# Side-chain replacements in a nanobody against a NIPSNAP family protein

The target is a NIPSNAP family protein from the Rhizobium/Agrobacterium group: MITCYLKYTIDPHKLAEFEDYARLWIPIVNRMGGTHHGYFLPSEGANNIALALFSFPSLAAYEDYRARMAVDPECIAAYELDKCNRSIISFERSFMRPMFG

The starting nanobody, numbered sequentially along its chain: QVQLQESGGGLVQAGGSLRLSCAASGNTDDADLMGWYRQAPGKEREFVAGINWKGGTAYADSVKGRFTISRDNAKNTVYLQMNSLKPEDTAVYYCAVLFIGYGGRASYPDYWGQGTQVTVSS

Predicted starting complex, target first:
Amino acid sequence: MITCYLKYTIDPHKLAEFEDYARLWIPIVNRMGGTHHGYFLPSEGANNIALALFSFPSLAAYEDYRARMAVDPECIAAYELDKCNRSIISFERSFMRPMFG
Amino acid sequence: QVQLQESGGGLVQAGGSLRLSCAASGNTDDADLMGWYRQAPGKEREFVAGINWKGGTAYADSVKGRFTISRDNAKNTVYLQMNSLKPEDTAVYYCAVLFIGYGGRASYPDYWGQGTQVTVSS
Repeated sequence: MITCYLKYTIDPHKLAEFEDYARLWIPIVNRMGGTHHGYFLPSEGANNIALALFSFPSLAAYEDYRARMAVDPECIAAYELDKCNRSIISFERSFMRPMFG
Repeated sequence: QVQLQESGGGLVQAGGSLRLSCAASGNTDDADLMGWYRQAPGKEREFVAGINWKGGTAYADSVKGRFTISRDNAKNTVYLQMNSLKPEDTAVYYCAVLFIGYGGRASYPDYWGQGTQVTVSS
């Protein structure tokens, strides 16, 4: 099992737009063979950092997900939403070995 | 940097066919999707068709069964075969190279061609 870690630097004036974007991906990842562990949004502390974590059985499964995602109508719609809103300034992506217990 | 050059647009009668081409230059190795969008006068740009790096394809419902997207990796070129054209298909067609995934490189914008006009007369 491999976990994709995403750290977003977001525009703090566009948190609502980022939340709308993020909400779309949880069910998408889950129906495409992954397990979405959720988004973690600003609360106390930095006002412009959000995290997302989701897992796949392997890197091969993640690569299959990337290919399927690229041509999925819901993902294309989500991508268009993000391009219009421009809530994400930058991000960091890493693949990690999970330890849940 | 990626540069895109479209060709193949023009005037055609309803029921006719056109084949659009989009030659890409530059590095597209990290692209998630290459494809086509269109924009009719007074309307928002809309997705038409796309092809991913494994050859998977997507089509807008309005063009399914009539349009076919394909890719020649050796020429770094995507094609849109448009059959059974309707007046509603009249638009400027834009080629695009998109970096969709959650972790696309932060400094990579999407790339767009200048567009090619397709006009379908009754």

All structures and outcomes here come from computational predictions of the interface, not from measurement.

Variant 1. When you put Leu33→Tyr into the binder's CDR1, predicted affinity falls sharply. Leu33 only grazes the target's Ala70 and Val71. The variant cannot be placed reliably, so it is only an inference that this helix leaves too little room for a ring.

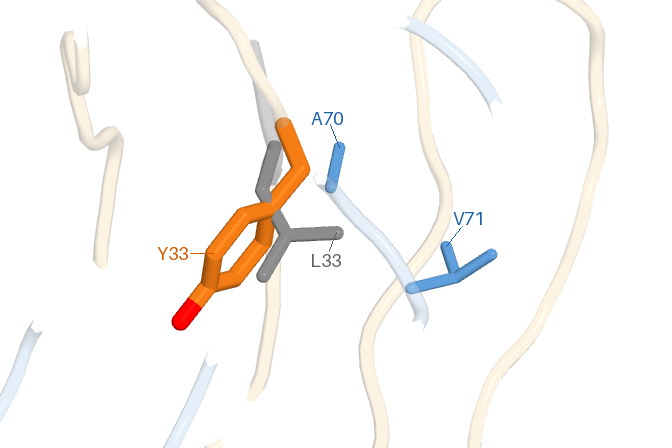
Leu33→Tyr laid onto the earlier pose near Ala70 and Val71, with the old side chain gray, the new one orange and target residues blue. These views use one predicted model apiece and draw its polar contacts as dashes; only those that persist from model to model count as bonds in the text.

Variant 2. According to the prediction, Leu33→Tyr, Gly56→Glu and Gly104→Phe together make the binder worse at holding the target. Gly56 in CDR2 had brushed the target's Val71, and Gly104 in CDR3 its Phe91 and Arg93. The pose is again uncertain, and with Tyr33 present we cannot judge the other replacements.

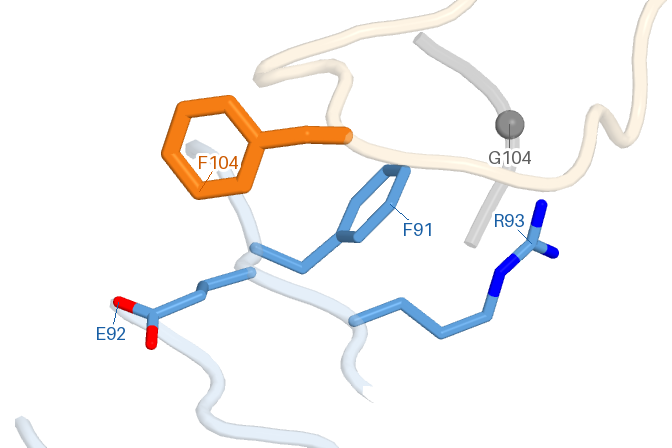
Gly104→Phe laid onto the earlier pose, with target Phe91, Glu92 and Arg93.

Variant 3. For this binder, the CDR3 set Leu98→Met, Ile100→Tyr and Gly104→Trp is predicted to be about neutral. Trp104 rests against the target's Phe91 and Arg93, Tyr100 keeps the contact with Tyr79, and backbone hydrogen bonds to Arg66 and Arg93 appear. Met98, however, gives up leucine's contact with Tyr79, so gains and losses may cancel.

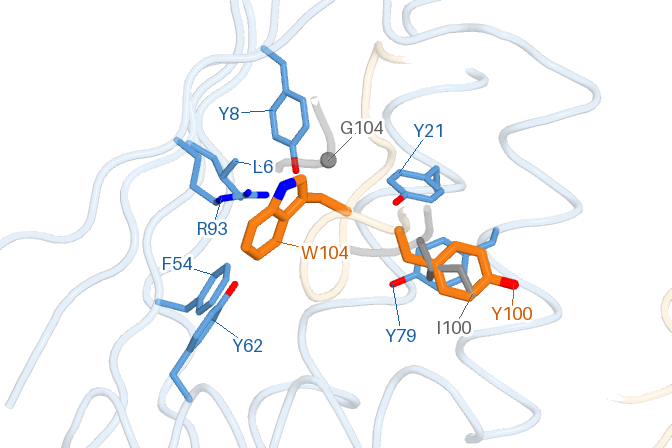
Ile100→Tyr and Gly104→Trp, with target residues including Tyr21, Phe54, Tyr79 and Arg93.

Variant 4. With Leu98→Arg, Ile100→Glu and Gly103→Asp, modelled binding is on par with the best design so far. Arg98 still lies against the target's Tyr79, but Glu100 leaves it. Asp103 trades a backbone hydrogen bond to Arg93 for contact with Trp25 and Phe54. At the target's Lys83, binder Tyr108 gains contact while Asp110 loses its salt bridge.

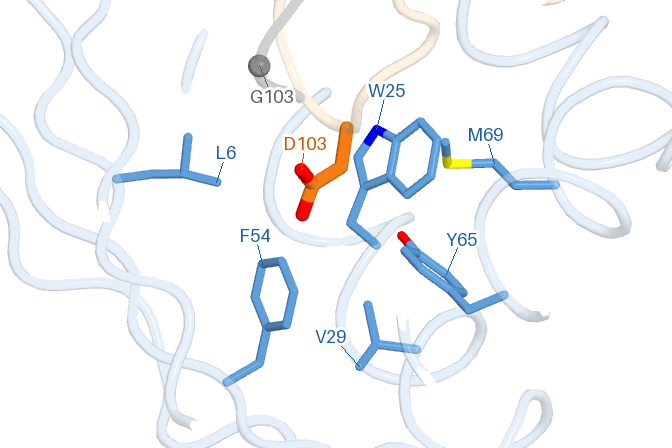
Gly103→Asp, with the old binder laid onto the new pose, near target Trp25 and Phe54.

Variant 5. If Ile100→Lys, Gly104→Arg and Asp110→Ala are made, the binder is expected to bind far worse. No dependable pose emerges. Ile100 and Asp110 had both engaged the target's Tyr79, and Asp110 had paired with Lys83. Removing that acid while adding positive charges near Lys83 and Arg93 plausibly hurts.

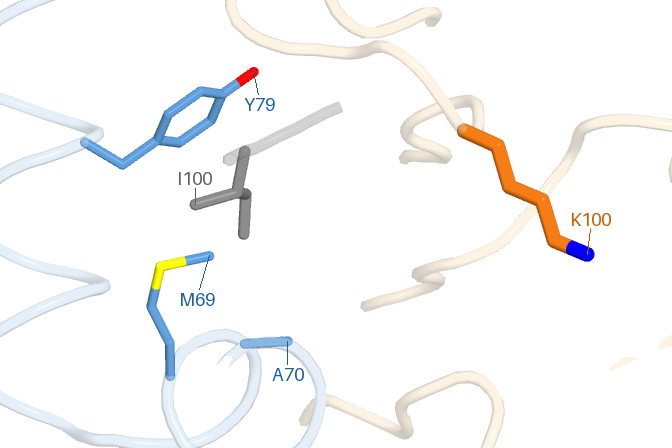
Ile100→Lys laid onto the earlier pose, with target Met69, Ala70 and Tyr79.

Variant 6. With Ala58→Ile in CDR2, computed binding improves greatly. Alanine reached only the target's Val71, whereas isoleucine also covers Asp72 and Pro73, where a short loop links two helices. The larger aliphatic group probably buries more of this mostly nonpolar surface. This becomes the best design so far.

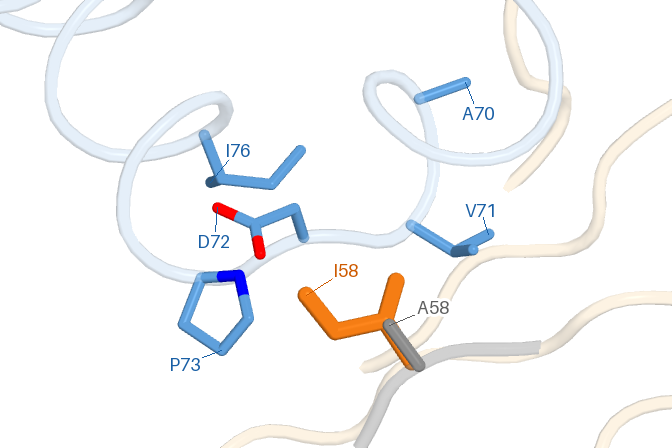
Ala58→Ile, with target Val71, Asp72, Pro73 and Ile76.

Variant 7. When you put Asp32→Ala, Ile58→Leu and Tyr102→Asn into the binder, predicted affinity falls. Asn102 leaves the target's Phe91 and Arg93 to sit among Leu6, Trp25, Phe54 and Tyr65, with hydrogen bonds to Tyr8, Tyr21 and Tyr65. Leu58 swaps Asp72 for Ile76. Ala32 forfeits CDR1's salt bridge with Arg66, which may outweigh the new bonds. Ile58 stays.

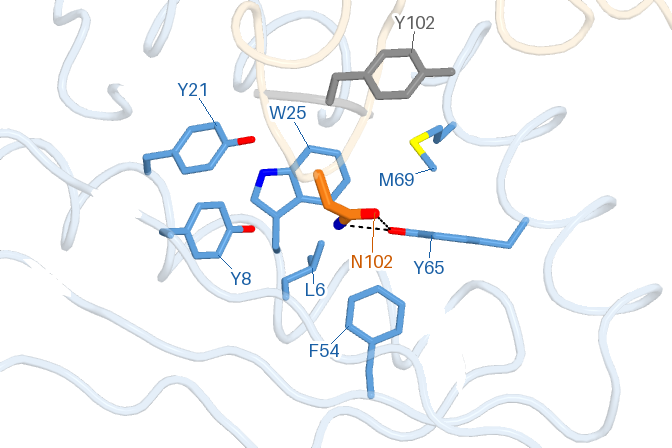
Tyr102→Asn, with the old binder laid onto the new pose, among target Tyr8, Tyr21, Trp25 and Tyr65.

Variant 8. According to the prediction, Ile100→Leu, Tyr102→Phe and Gly103→Arg make the binder much worse at holding the target. Leu100 keeps the target's Ala70 and Tyr79 but loses Cys75, and the ring at 102 moves from Phe91 toward Trp25 and Met69. Arg103 puts a positive charge close to the target's Arg66, so repulsion is a reasonable suspect.

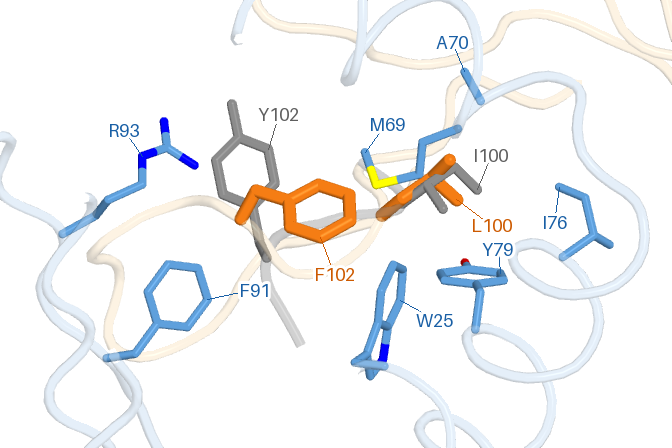
Tyr102→Phe and Ile100→Leu, with target Trp25, Met69, Ala70, Tyr79 and Arg93.

Variant 9. For this binder, Phe99→Asn, Tyr102→Gly and Arg105→Ser together are predicted to help binding. Position 99 only skims the target's Tyr79 either way. Gly102 gives up tyrosine's contacts with Phe91 and Arg93, but Ser105, unlike the unengaged arginine, meets Phe91 and bonds through its backbone to Tyr21. Binder Gly103 gains backbone hydrogen bonds to Tyr39 and Tyr65, suggesting that a slimmer CDR3 settles closer. All three replacements carry forward.

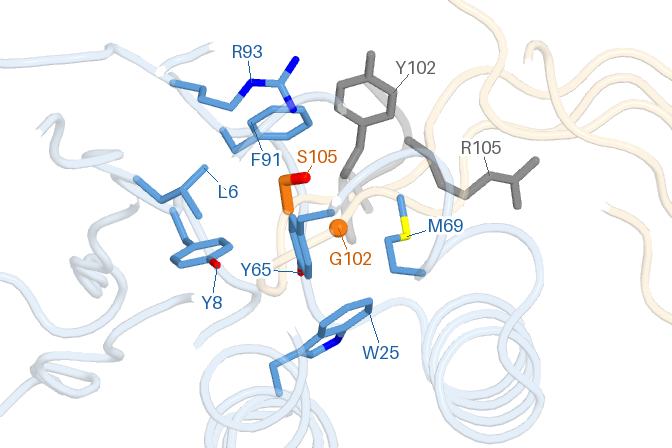
Tyr102→Gly and Arg105→Ser, with the old binder laid onto the new pose, near target Trp25, Tyr65, Phe91 and Arg93.

Variant 10. With Ile58→Trp, the binder is modelled as far looser than the best design so far. Tryptophan keeps the target's Val71 and Pro73 and exchanges Asp72 for Ile76. That small change does not explain so large a drop, though the rigid ring may be too bulky.

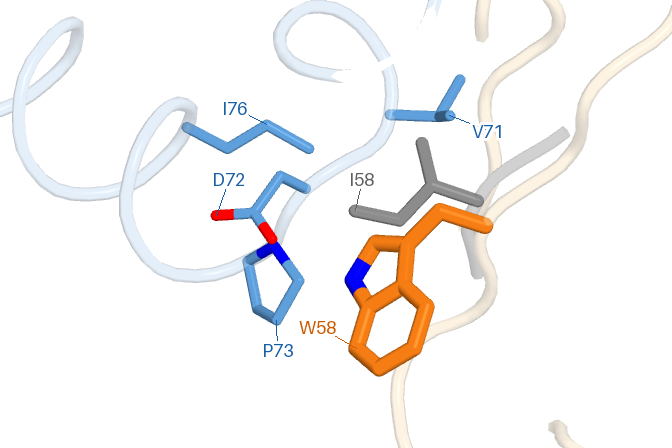
Ile58→Trp, with target Val71, Asp72, Pro73 and Ile76.

Variant 11. If Ile58→Leu is made, the binder is expected to bind about equally well. Leucine holds the target's Val71 and Pro73 without Asp72, so a medium aliphatic side chain seems to be what matters. Binder Asn52 gains contact with Ala67, while CDR3's backbone bonds to Tyr8, Tyr39 and Tyr65 disappear at no evident net cost. Ile58 is kept.

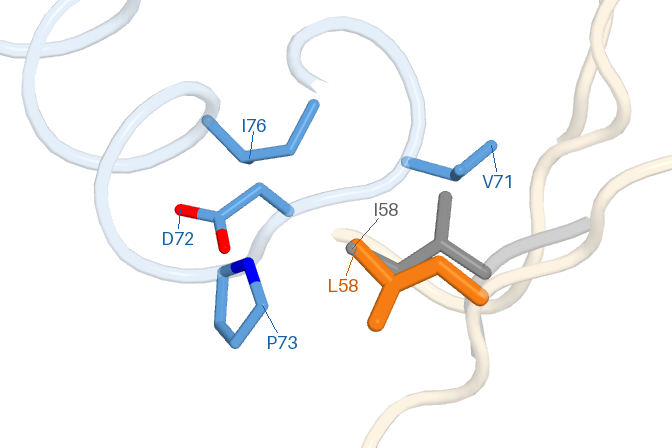
Ile58→Leu, with target Val71, Asp72, Pro73 and Ile76.

Variant 12. With Gly101→Asp, Gly104→Glu and Ser107→Asp, computed binding holds steady. Asp101 forms salt bridges with the target's Arg66 and Arg93, Glu104 forms one with Arg86, and Asp107 has no lasting partner. The pose shifts, however, and CDR3 loses backbone bonds to Tyr8, Tyr39 and Tyr65 while gaining one to Tyr21. Charged groups pay to shed water, which may also offset the new pairs. None is kept.

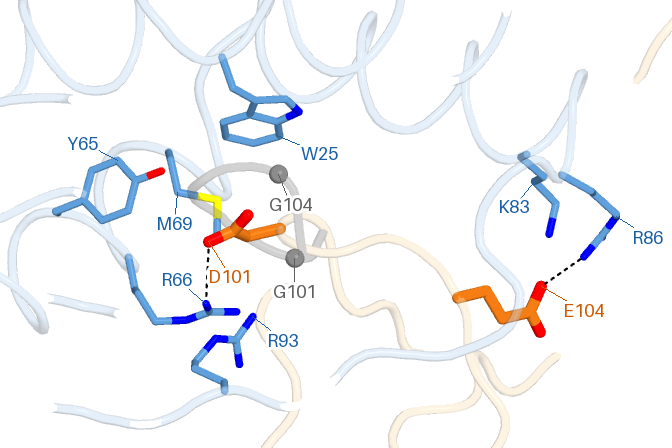
Gly101→Asp and Gly104→Glu, with target Arg66, Arg86 and Arg93.

Variant 13. When you put Lys54→Ile, Leu98→Phe and Gly101→Gln into the binder, predicted affinity drops steeply. Ile54 in CDR2 still meets the target's Ala67 but cannot keep lysine's salt bridge with Asp64. Phe98 stays against Tyr79 and Gln101 bonds to Arg93, yet binder Asp32, Ser105 and Asp110 lose contacts with Met69, Phe91 and Tyr79, respectively. Both the missing charge pair and a disturbed CDR3 could contribute.

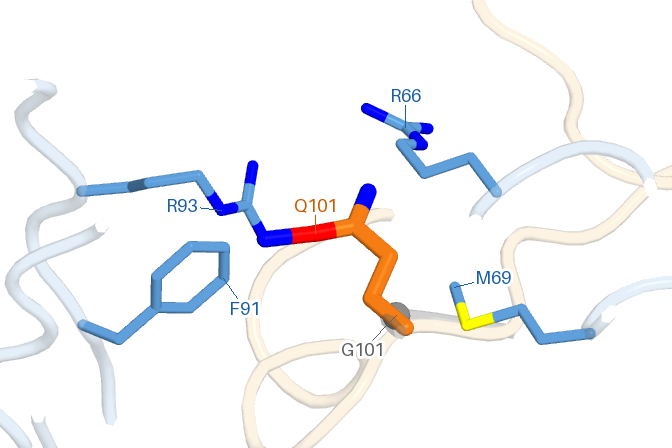
Gly101→Gln, with target Arg66, Met69, Phe91 and Arg93.

Variant 14. According to the prediction, Asn52→Met, Gly104→Phe and Tyr108→Trp make the binder far worse at holding the target. Asn52 had bonded to the backbone of the target's Ala67, which methionine's side chain cannot mimic. Gly104 had bonded to Tyr8, and Tyr108 had lightly touched Lys83. Without a trustworthy pose, the cause stays open.

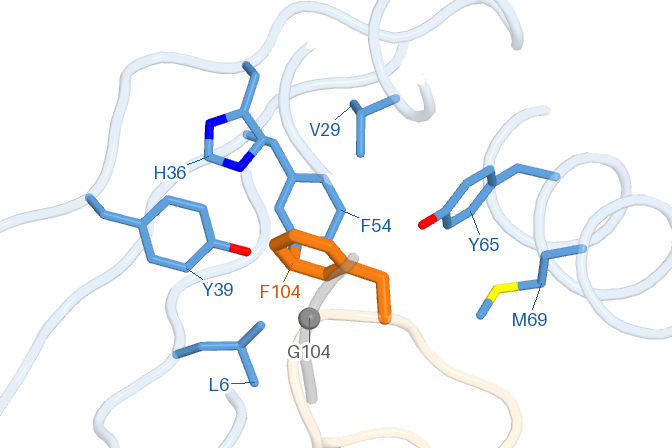
Gly104→Phe, with target residues including Leu6, Tyr39, Phe54 and Tyr65.

Variant 15. For this binder, Lys54→Arg, Gly56→Glu and Tyr108→Asp together are predicted to help binding. Arg54 preserves the salt bridge with the target's Asp64, Glu56 leans on Val71 more fully than glycine did, and Asp108 only grazes Lys83 and Phe91. CDR3 loses some backbone bonds to target tyrosines, but Ser105 now engages Asp82 and Ile88, and Ala106 meets Lys83. No single replacement can be credited, and all three carry forward.

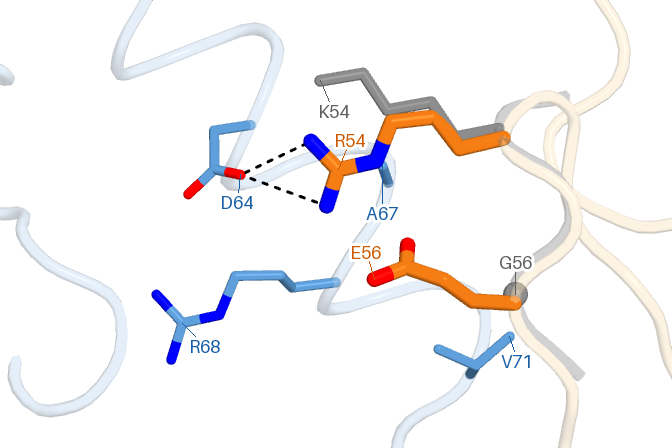
Lys54→Arg and Gly56→Glu, with target Asp64, Ala67, Arg68 and Val71.

Variant 16. With Leu33→Tyr in this new background, the binder is modelled as much looser than the best design so far. Tyrosine presses against the target's Ala70, where leucine had brushed Ala70, Val71 and Ile76. Binder Ile58 gains Ile76, but Asp32 loses Met69, Glu56 loses Val71 and Ile100 loses Ile76. The ring probably wedges its neighbors away, so Leu33 stays.

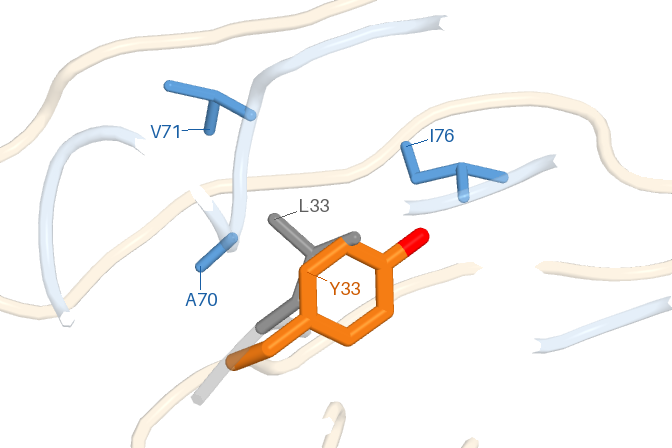
Leu33→Tyr, with target Ala70, Val71 and Ile76.

The best design overall is variant 15, predicted to bind far better than the start, with a confidently modelled interface. It carries Lys54→Arg, Gly56→Glu, Ala58→Ile, Phe99→Asn, Tyr102→Gly, Arg105→Ser and Tyr108→Asp.

Its sequence: QVQLQESGGGLVQAGGSLRLSCAASGNTDDADLMGWYRQAPGKEREFVAGINWRGETIYADSVKGRFTISRDNAKNTVYLQMNSLKPEDTAVYYCAVLNIGGGGSASDPDYWGQGTQVTVSS

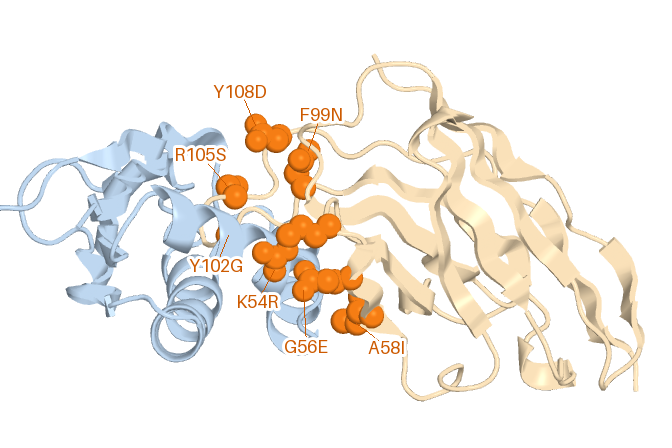
The final complex, with the target pale blue, the binder pale orange and side chains that differ from the start as orange spheres.

Against this target, the predictions favor a medium aliphatic side chain, isoleucine or leucine, at binder position 58 over the target's Val71 and Pro73. This is the only gain traced to a single replacement. Binder Leu98 and Ile100 cover the target's Tyr79, although both positions tolerate some change.

The favored designs also keep a set of polar anchors, none tested alone. Binder Asp32 pairs with the target's Arg66, lysine or arginine at 54 with Asp64, and Asp110 with Lys83. Binder Asn52 bonds to the backbone of Ala67, and framework Tyr37 to Glu80. In CDR3, the predictions favor small residues from 101 to 106, whose backbone reaches the target's Tyr8, Tyr21, Tyr65, Asp82, Lys83 and Arg93.

They argue most clearly against tyrosine at binder position 33 and tryptophan at 58. Less directly, they discourage stripping away the polar anchors or adding positive charge near the target's Arg66 and Arg93. Extra salt bridges or hydrogen bonds do not by themselves ensure better predicted binding.